# Minibinder mutations against a YHS domain protein

An arginine stood out on a helix of the target, a YHS domain protein from Paracoccaceae. It offered a binder both a charged tip for polar bonds and a long hydrocarbon stem for packing. The starting design was an 88-residue minibinder that faced this site with its second and third helices and the loop between them.

Target sequence: MTLTRRSFTTLAVASFAMPAFAATEPRWFNAGDDLATSGRDVVAYFSLGNEDGVMGSDAHSTEHKGTIFHFANAENLATFKADPDKYAPRFGGYCAFAMSKGYFAPGDPDAWTVHEGALYLNASKAIRARWALRRASHIASGDTNWMNHFPGER

Starting binder sequence: MSEEEKRAMRRRIIRKYARKLRRLARENRITVTRREMRRAMRFIYILALDNDGLTDEELATEVREGFERYAKVIRIRARKRKRAAAAQ

Predicted structure:
Amino acid sequence: MTLTRRSFTTLAVASFAMPAFAATEPRWFNAGDDLATSGRDVVAYFSLGNEDGVMGSDAHSTEHKGTIFHFANAENLATFKADPDKYAPRFGGYCAFAMSKGYFAPGDPDAWTVHEGALYLNASKAIRARWALRRASHIASGDTNWMNHFPGER
Amino acid sequence: MSEEEKRAMRRRIIRKYARKLRRLARENRITVTRREMRRAMRFIYILALDNDGLTDEELATEVREGFERYAKVIRIRARKRKRAAAAQ
């Protein structure tokens, strides 16, 4: 029994679970410009089929919970103002797959899904496809993780 | 795949994409904190290893696209920095 411990100890990897709720992640994902969904009209997603998001403009704009939303027209702006929480992206616009695992990753405004009246984003269209395979389970886990990060928020 | 093989693959993937992200940030003069880097690499790891049932090609695509999302954020920050500097 003369084997050294050296050859078996090099596999120790300092892999940590993140401490619960020490993070100060922004309530909304944006690319550093306080603009939700990189300027796509969040109301428009609810009537799109399979196309990329529709760009809004600063001519039709409002602030909601600390970020700016742009809309393609006055009708969509009014629709949003009547019920902002219905149309704002779930999980702050962060990737819904990442949130199902308890992590924050950027959402892609063109990798979207409207499901049961709610808007979700993913980090890419390929990741959206994986998320969709177990959508209900990922949404349920994401809701739990989101509540742990932002109690009382949608 | 054995647990030891998974750990080795994890280290290779993390090192590769951490180098890529650091290089991109440096080239664009954008700071990425240790916390931000760790969160990005954890997401890359989850895409790469916690994903049974995908082909190697599908997995590589997801990892690359997940990284490219972070790369796009870096480029957006860089454009805003340049515009702010030019406005002076």

All structures and binding effects here were computed, and only experiments could confirm them.

## 1. R35F

The first mutant carried R35F in helix 2, and the predicted outcome was a large decline in binding. The binder's Arg35 had only grazed the target's Thr24 and Glu25, and the mutant could not be placed reliably. Losing a positive charge near Glu25 may have mattered, but such light contact did not explain so large a drop. The starting design remained the running best.

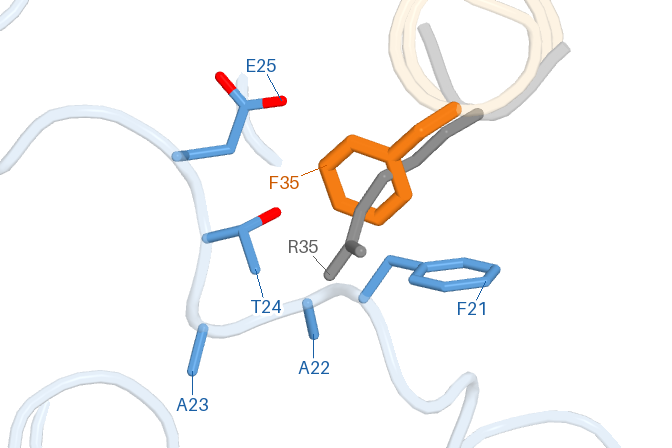
R35F near target Thr24 and Glu25, with the old side chain in gray, the new one in orange and target residues in blue. Each close-up shows one of several predicted models, with close polar atoms joined by dashes; the discussion ignores those that don't recur across predictions.

## 2. N51L and R69K

According to the prediction, N51L with R69K made the binder far worse at holding the target. In the binder's loop, Asn51 had brushed the target's Arg130, while Arg69 in helix 3 had lain against target Pro106, Gly107, Asp108 and Ala123. Lysine keeps the charge but lacks arginine's broad, flat tip, which may have suited that surface. No dependable arrangement emerged, and neither mutation could be blamed alone. Both were dropped.

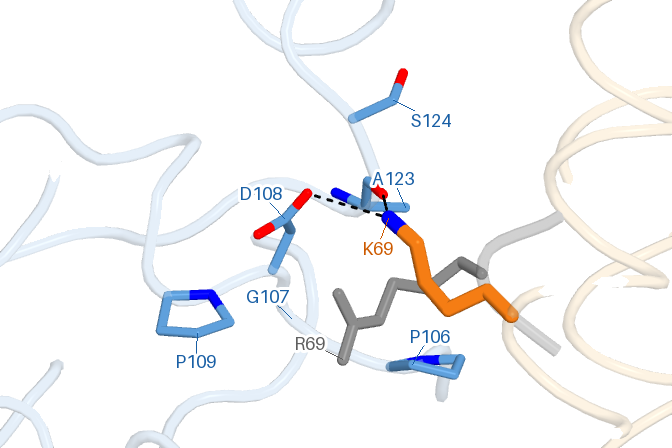
R69K beside target Pro106, Gly107, Asp108 and Ala123.

## 3. I30V and E62I

The computed verdict on I30V with E62I was improved binding. Binder loop position 30 had no lasting target contact before or after. In helix 3, Glu62 had rested against the target's Ala126 and Arg130, forming a salt bridge with the latter, whereas Ile62 kept only the Ala126 contact. The salt bridge thus appeared dispensable, and an uncharged side chain may have sat more comfortably beside alanine, though the mutations were not tested separately. This mutant became the running best.

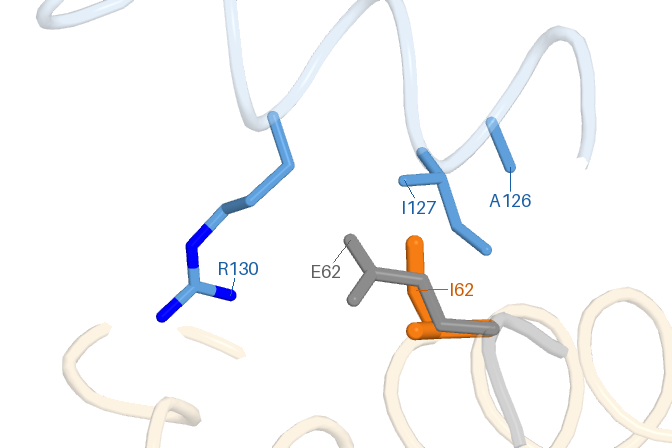
E62I with target Ala126, Ile127 and Arg130.

## 4. R42G

In this binder, R42G sharply reduced predicted binding. Arg42 in helix 2 had leaned on the target's Tyr103, which glycine hardly reached. The binder shifted, and its Glu65 lost hydrogen bonds to target Ser124 and the Ala126 backbone, although other contacts formed. Glycine probably both uncovered the aromatic ring and loosened the helix. Arg42 was retained.

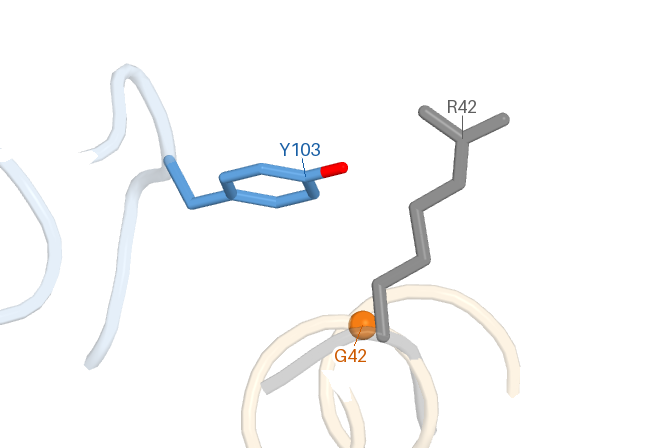
R42G next to target Tyr103.

## 5. R69Y

For the R69Y mutant, modelled affinity declined steeply. In the running best, Arg69 had donated a hydrogen bond to the backbone of the target's Gly107. Tyrosine still met target Pro106 and Asp108 and reached Phe29, but gave up Gly107 and Ala123, while the binder's Glu65 parted from target Ser124. A rigid ring seemed unable to follow this loop as arginine had, and the mutation was not kept.

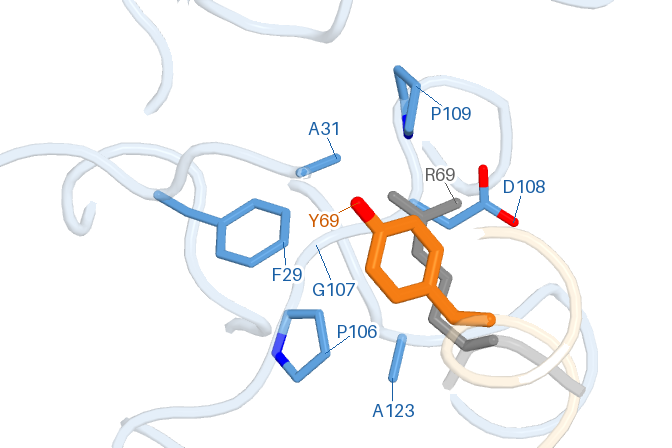
R69Y among target Phe29, Pro106, Gly107, Asp108 and Ala123.

## 6. G66I

G66I was introduced into helix 3, and the computed result was a large loss of binding. Gly66 had sat just within reach of the target's Ile127. Isoleucine pressed on target Ala123 instead, and the binder moved: its Phe43 left target Cys95 and Ile127, and its Asp50 lost a backbone hydrogen bond to Arg130. The lack of a side chain had probably let the helix approach closely. The running best kept its glycine.

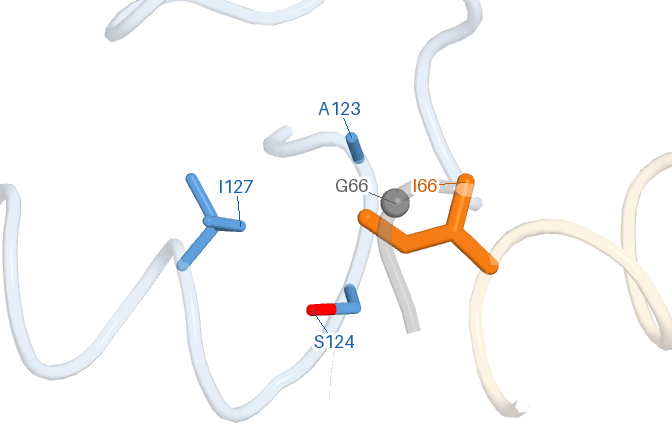
G66I facing target Ala123, Ser124 and Ile127.

## 7. D50W

D50W was predicted to make the binder better at holding the target. In the binder's loop, Asp50 had touched target Phe97, formed salt bridges with Lys101 and Arg130, and made a backbone hydrogen bond to Arg130. Tryptophan traded those polar bonds for packing across Phe97, Ile127, Arg130 and Trp131. The binder's Ile46 also reached target Phe97, and its Arg69 paired with Asp108. Covering this largely nonpolar patch with a broad ring plausibly outweighed the lost charge pairs, and D50W joined the running best.

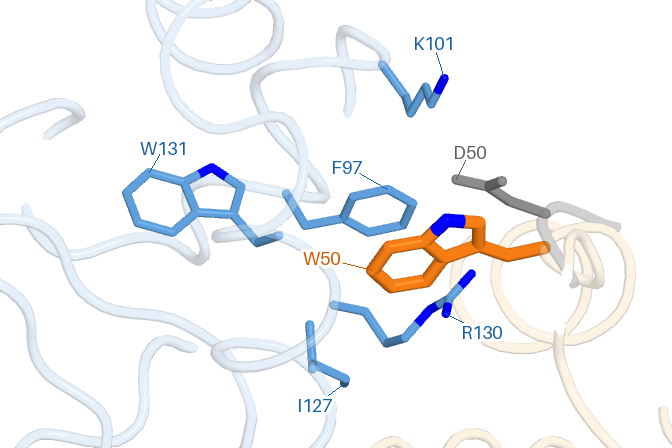
D50W with target Phe97, Lys101, Ile127, Arg130 and Trp131.

## 8. R75L

The verdict on R75L was improved binding in the prediction. Neither arginine nor leucine at this helix 3 position was in steady contact with the target, so direct contacts did not explain the gain. Elsewhere, binder Tyr70 reached target Ala105, binder Val73 met Phe29, and binder Arg77 bonded to the Asn30 backbone, while binder Phe43 lost Cys95 and Ile127. Leucine may have altered how the helix settled. The mutation was carried forward.

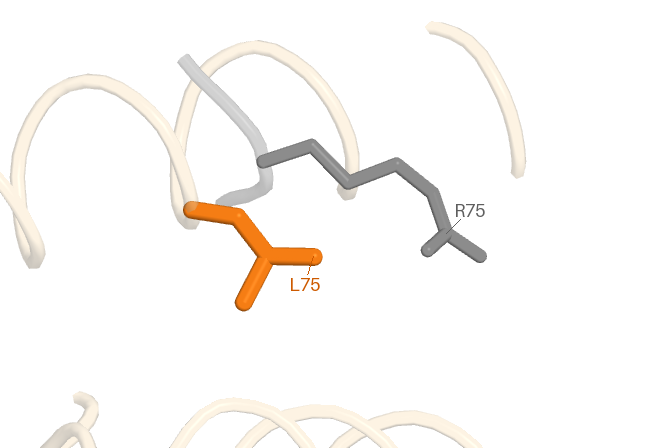
R75L with the old binder laid onto the new pose and no target residue close enough to be drawn.

## 9. I46L and V73E

Together, I46L and V73E greatly reduced predicted binding. Ile46 in helix 2 had fitted against the target's Phe97, Lys101 and Tyr103, and Val73 in helix 3 against Phe29, Ala31 and Pro106. The mutant docked differently, with Leu46 on target Glu25 and Phe104, and Glu73 skimming target Ser38 and Arg40. A charge on valine's nonpolar patch was a plausible cause, but so was the altered branching at position 46. Neither mutation was kept.

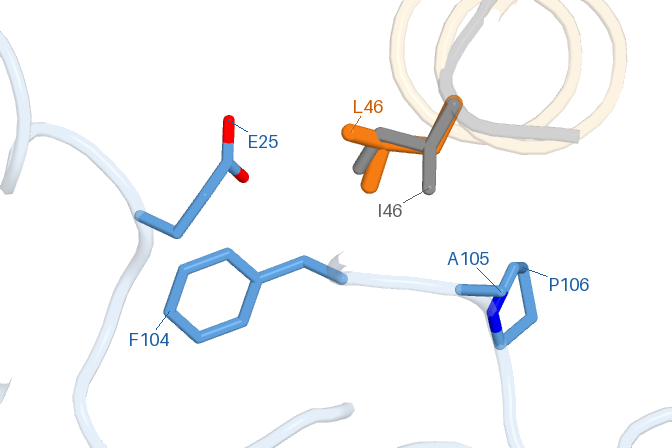
I46L near target Glu25 and Phe104, with the old binder laid onto the new pose.

## 10. Y70Q

With Y70Q, the expected affinity fell far below that of the running best. Tyr70 in helix 3 had covered the target's Ala105 and Pro106, but glutamine held only Pro106. Farther away, the binder's Trp50 lost target Ile127 and Trp131. Aromatic rings stack well on proline, and that fit may have steadied the wider interface. Tyr70 stayed.

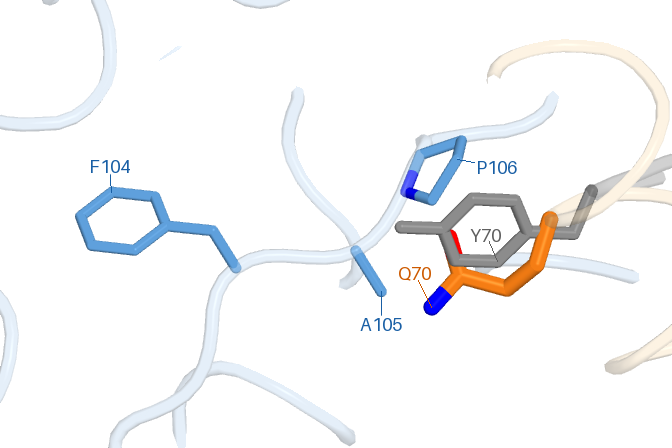
Y70Q beside target Phe104, Ala105 and Pro106.

## 11. I62Q and R69A

This mutant combined I62Q and R69A, and the modelled outcome was a decline in binding. In the running best, Ile62 had touched the target's Ala126, Ile127 and Arg130. Glutamine lost Ile127 but added a hydrogen bond to Arg130. Ala69 kept target Ala123 while losing Asp108 and the Gly107 hydrogen bond, and the binder's Trp50 shed much of its packing. Shortening Arg69 was a reasonable suspect, although this pair did not isolate it. Both mutations were set aside.

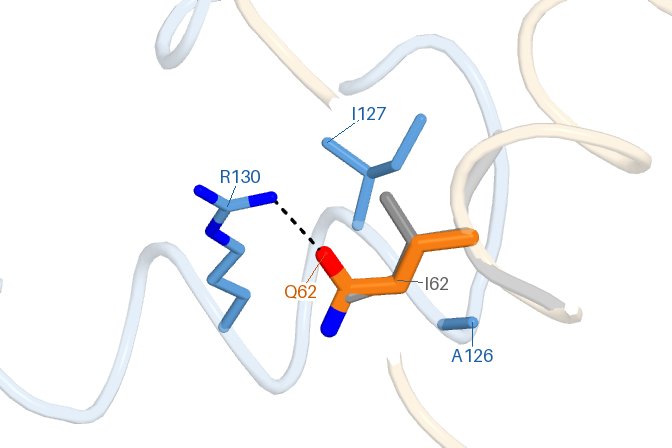
I62Q against target Ala126, Ile127 and Arg130.

## 12. R77I

By the prediction, R77I left the binder about as good at holding the target as before. Arg77 in helix 3 had hydrogen-bonded to the backbone of the target's Asn30, and isoleucine rested on neighboring Ala31 instead. This edge of the site seemed to accept either a polar or a nonpolar contact. The running best was unchanged.

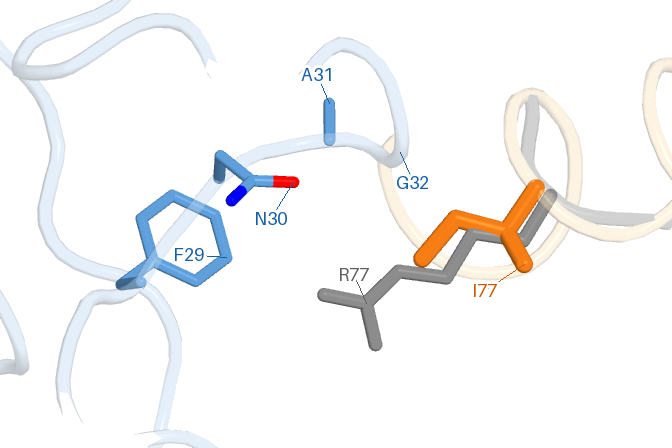
R77I along target Phe29, Asn30, Ala31 and Gly32.

## 13. W50D and I62Q

The computed verdict on W50D with I62Q was essentially unchanged binding. The restored Asp50 made no lasting contact, giving up tryptophan's hold on target Phe97, Ile127, Arg130 and Trp131. Gln62 again exchanged target Ile127 for a hydrogen bond to Arg130. Meanwhile, the binder's Phe43 regained target Cys95 and Ile127, and its Leu47 made a backbone hydrogen bond to Arg130. These gains may have offset the loss, so tryptophan appeared dispensable in this setting. The running best kept Trp50 and Ile62.

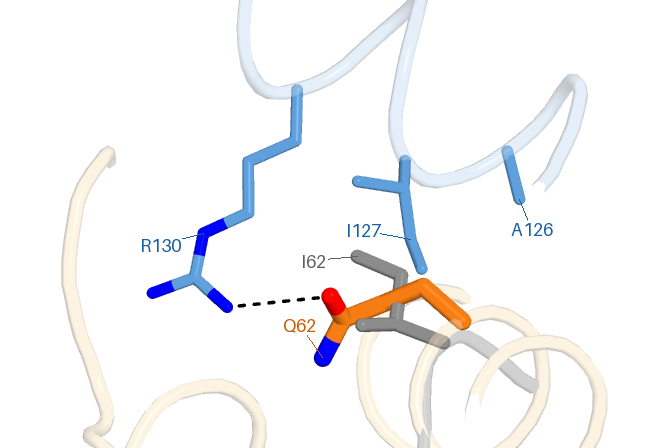
I62Q near target Ala126, Ile127 and Arg130.

## 14. I46N

In this binder, I46N strongly reduced modelled binding. Ile46 had spanned the target's Phe97, Lys101 and Tyr103, whereas asparagine touched only Tyr103. The binder also lost the salt bridge from its Arg35 to target Glu25, along with part of the Trp50 packing. A small polar amide was probably a poor match for aromatic rings and a lysine stem. Ile46 was retained.

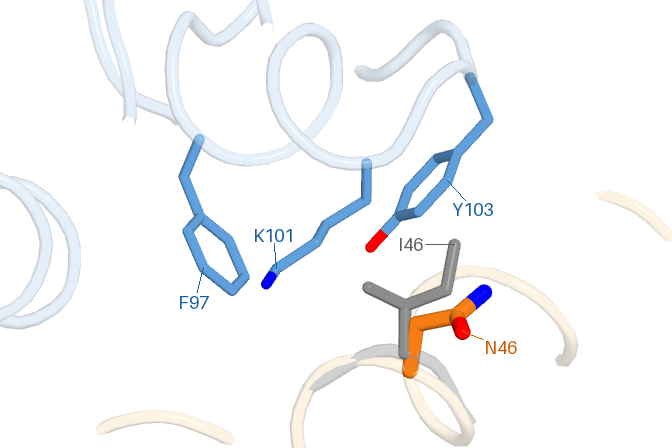
I46N with target Phe97, Lys101 and Tyr103.

## 15. F43A

For the F43A mutant, predicted affinity dropped sharply. Phe43 in helix 2 had nestled among the target's Ala98, Ala105 and Ala123, whose small side chains left room for a ring. Alanine only brushed target Phe104 and Pro106. The binder shifted, separating its Ile46 from target Lys101 and its Leu47 from Phe97. The ring had probably anchored the helix, and the mutation was not kept.

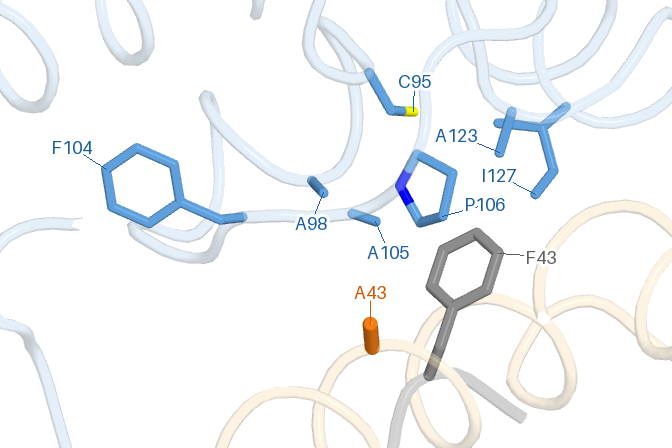
F43A among target Ala98, Phe104, Ala105, Pro106 and Ala123.

## The final design

The best design overall was mutant 8, carrying I30V, D50W, E62I and R75L. Its predicted binding was far better than that of the start, and its interface was modelled with confidence.

Final binder sequence: MSEEEKRAMRRRIIRKYARKLRRLARENRVTVTRREMRRAMRFIYILALWNDGLTDEELATIVREGFERYAKVILIRARKRKRAAAAQ

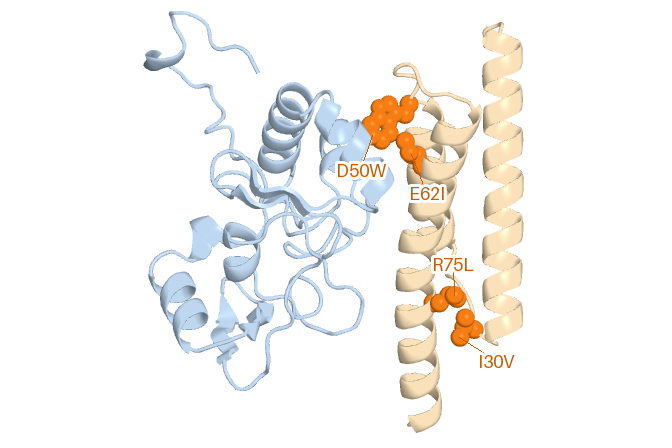
The whole final complex, with the target in pale blue, the binder in pale orange and the side chains that differ from the start as orange spheres.

## What the target wanted from a binder

The predictions favored a nonpolar core on binder helix 2: an aromatic ring at position 43 among the target's alanines, with Ile46 and Leu47 against target Phe97. Long, positive side chains flanked it, with Arg42 on target Tyr103, and Arg35 and Arg39 paired with target Glu25.

On binder helix 3, they favored glycine at 66, arginine at 69 along the target's Gly107 and Asp108, and tyrosine at 70 over Pro106. Nonpolar Val73 also fitted, though it was changed only in a pair. Near target Arg130, binder Trp50 with Ile62 and Asp50 with Gln62 fared about equally. Position 77 accepted arginine or isoleucine, and leucine was preferred to arginine at 75, away from the interface.

The changes to avoid, by these predictions, were removing side-chain bulk at binder position 42 or 43, adding it at 66, putting polar amides at 46 or 70, and replacing Arg35 or Arg69 with an aromatic ring.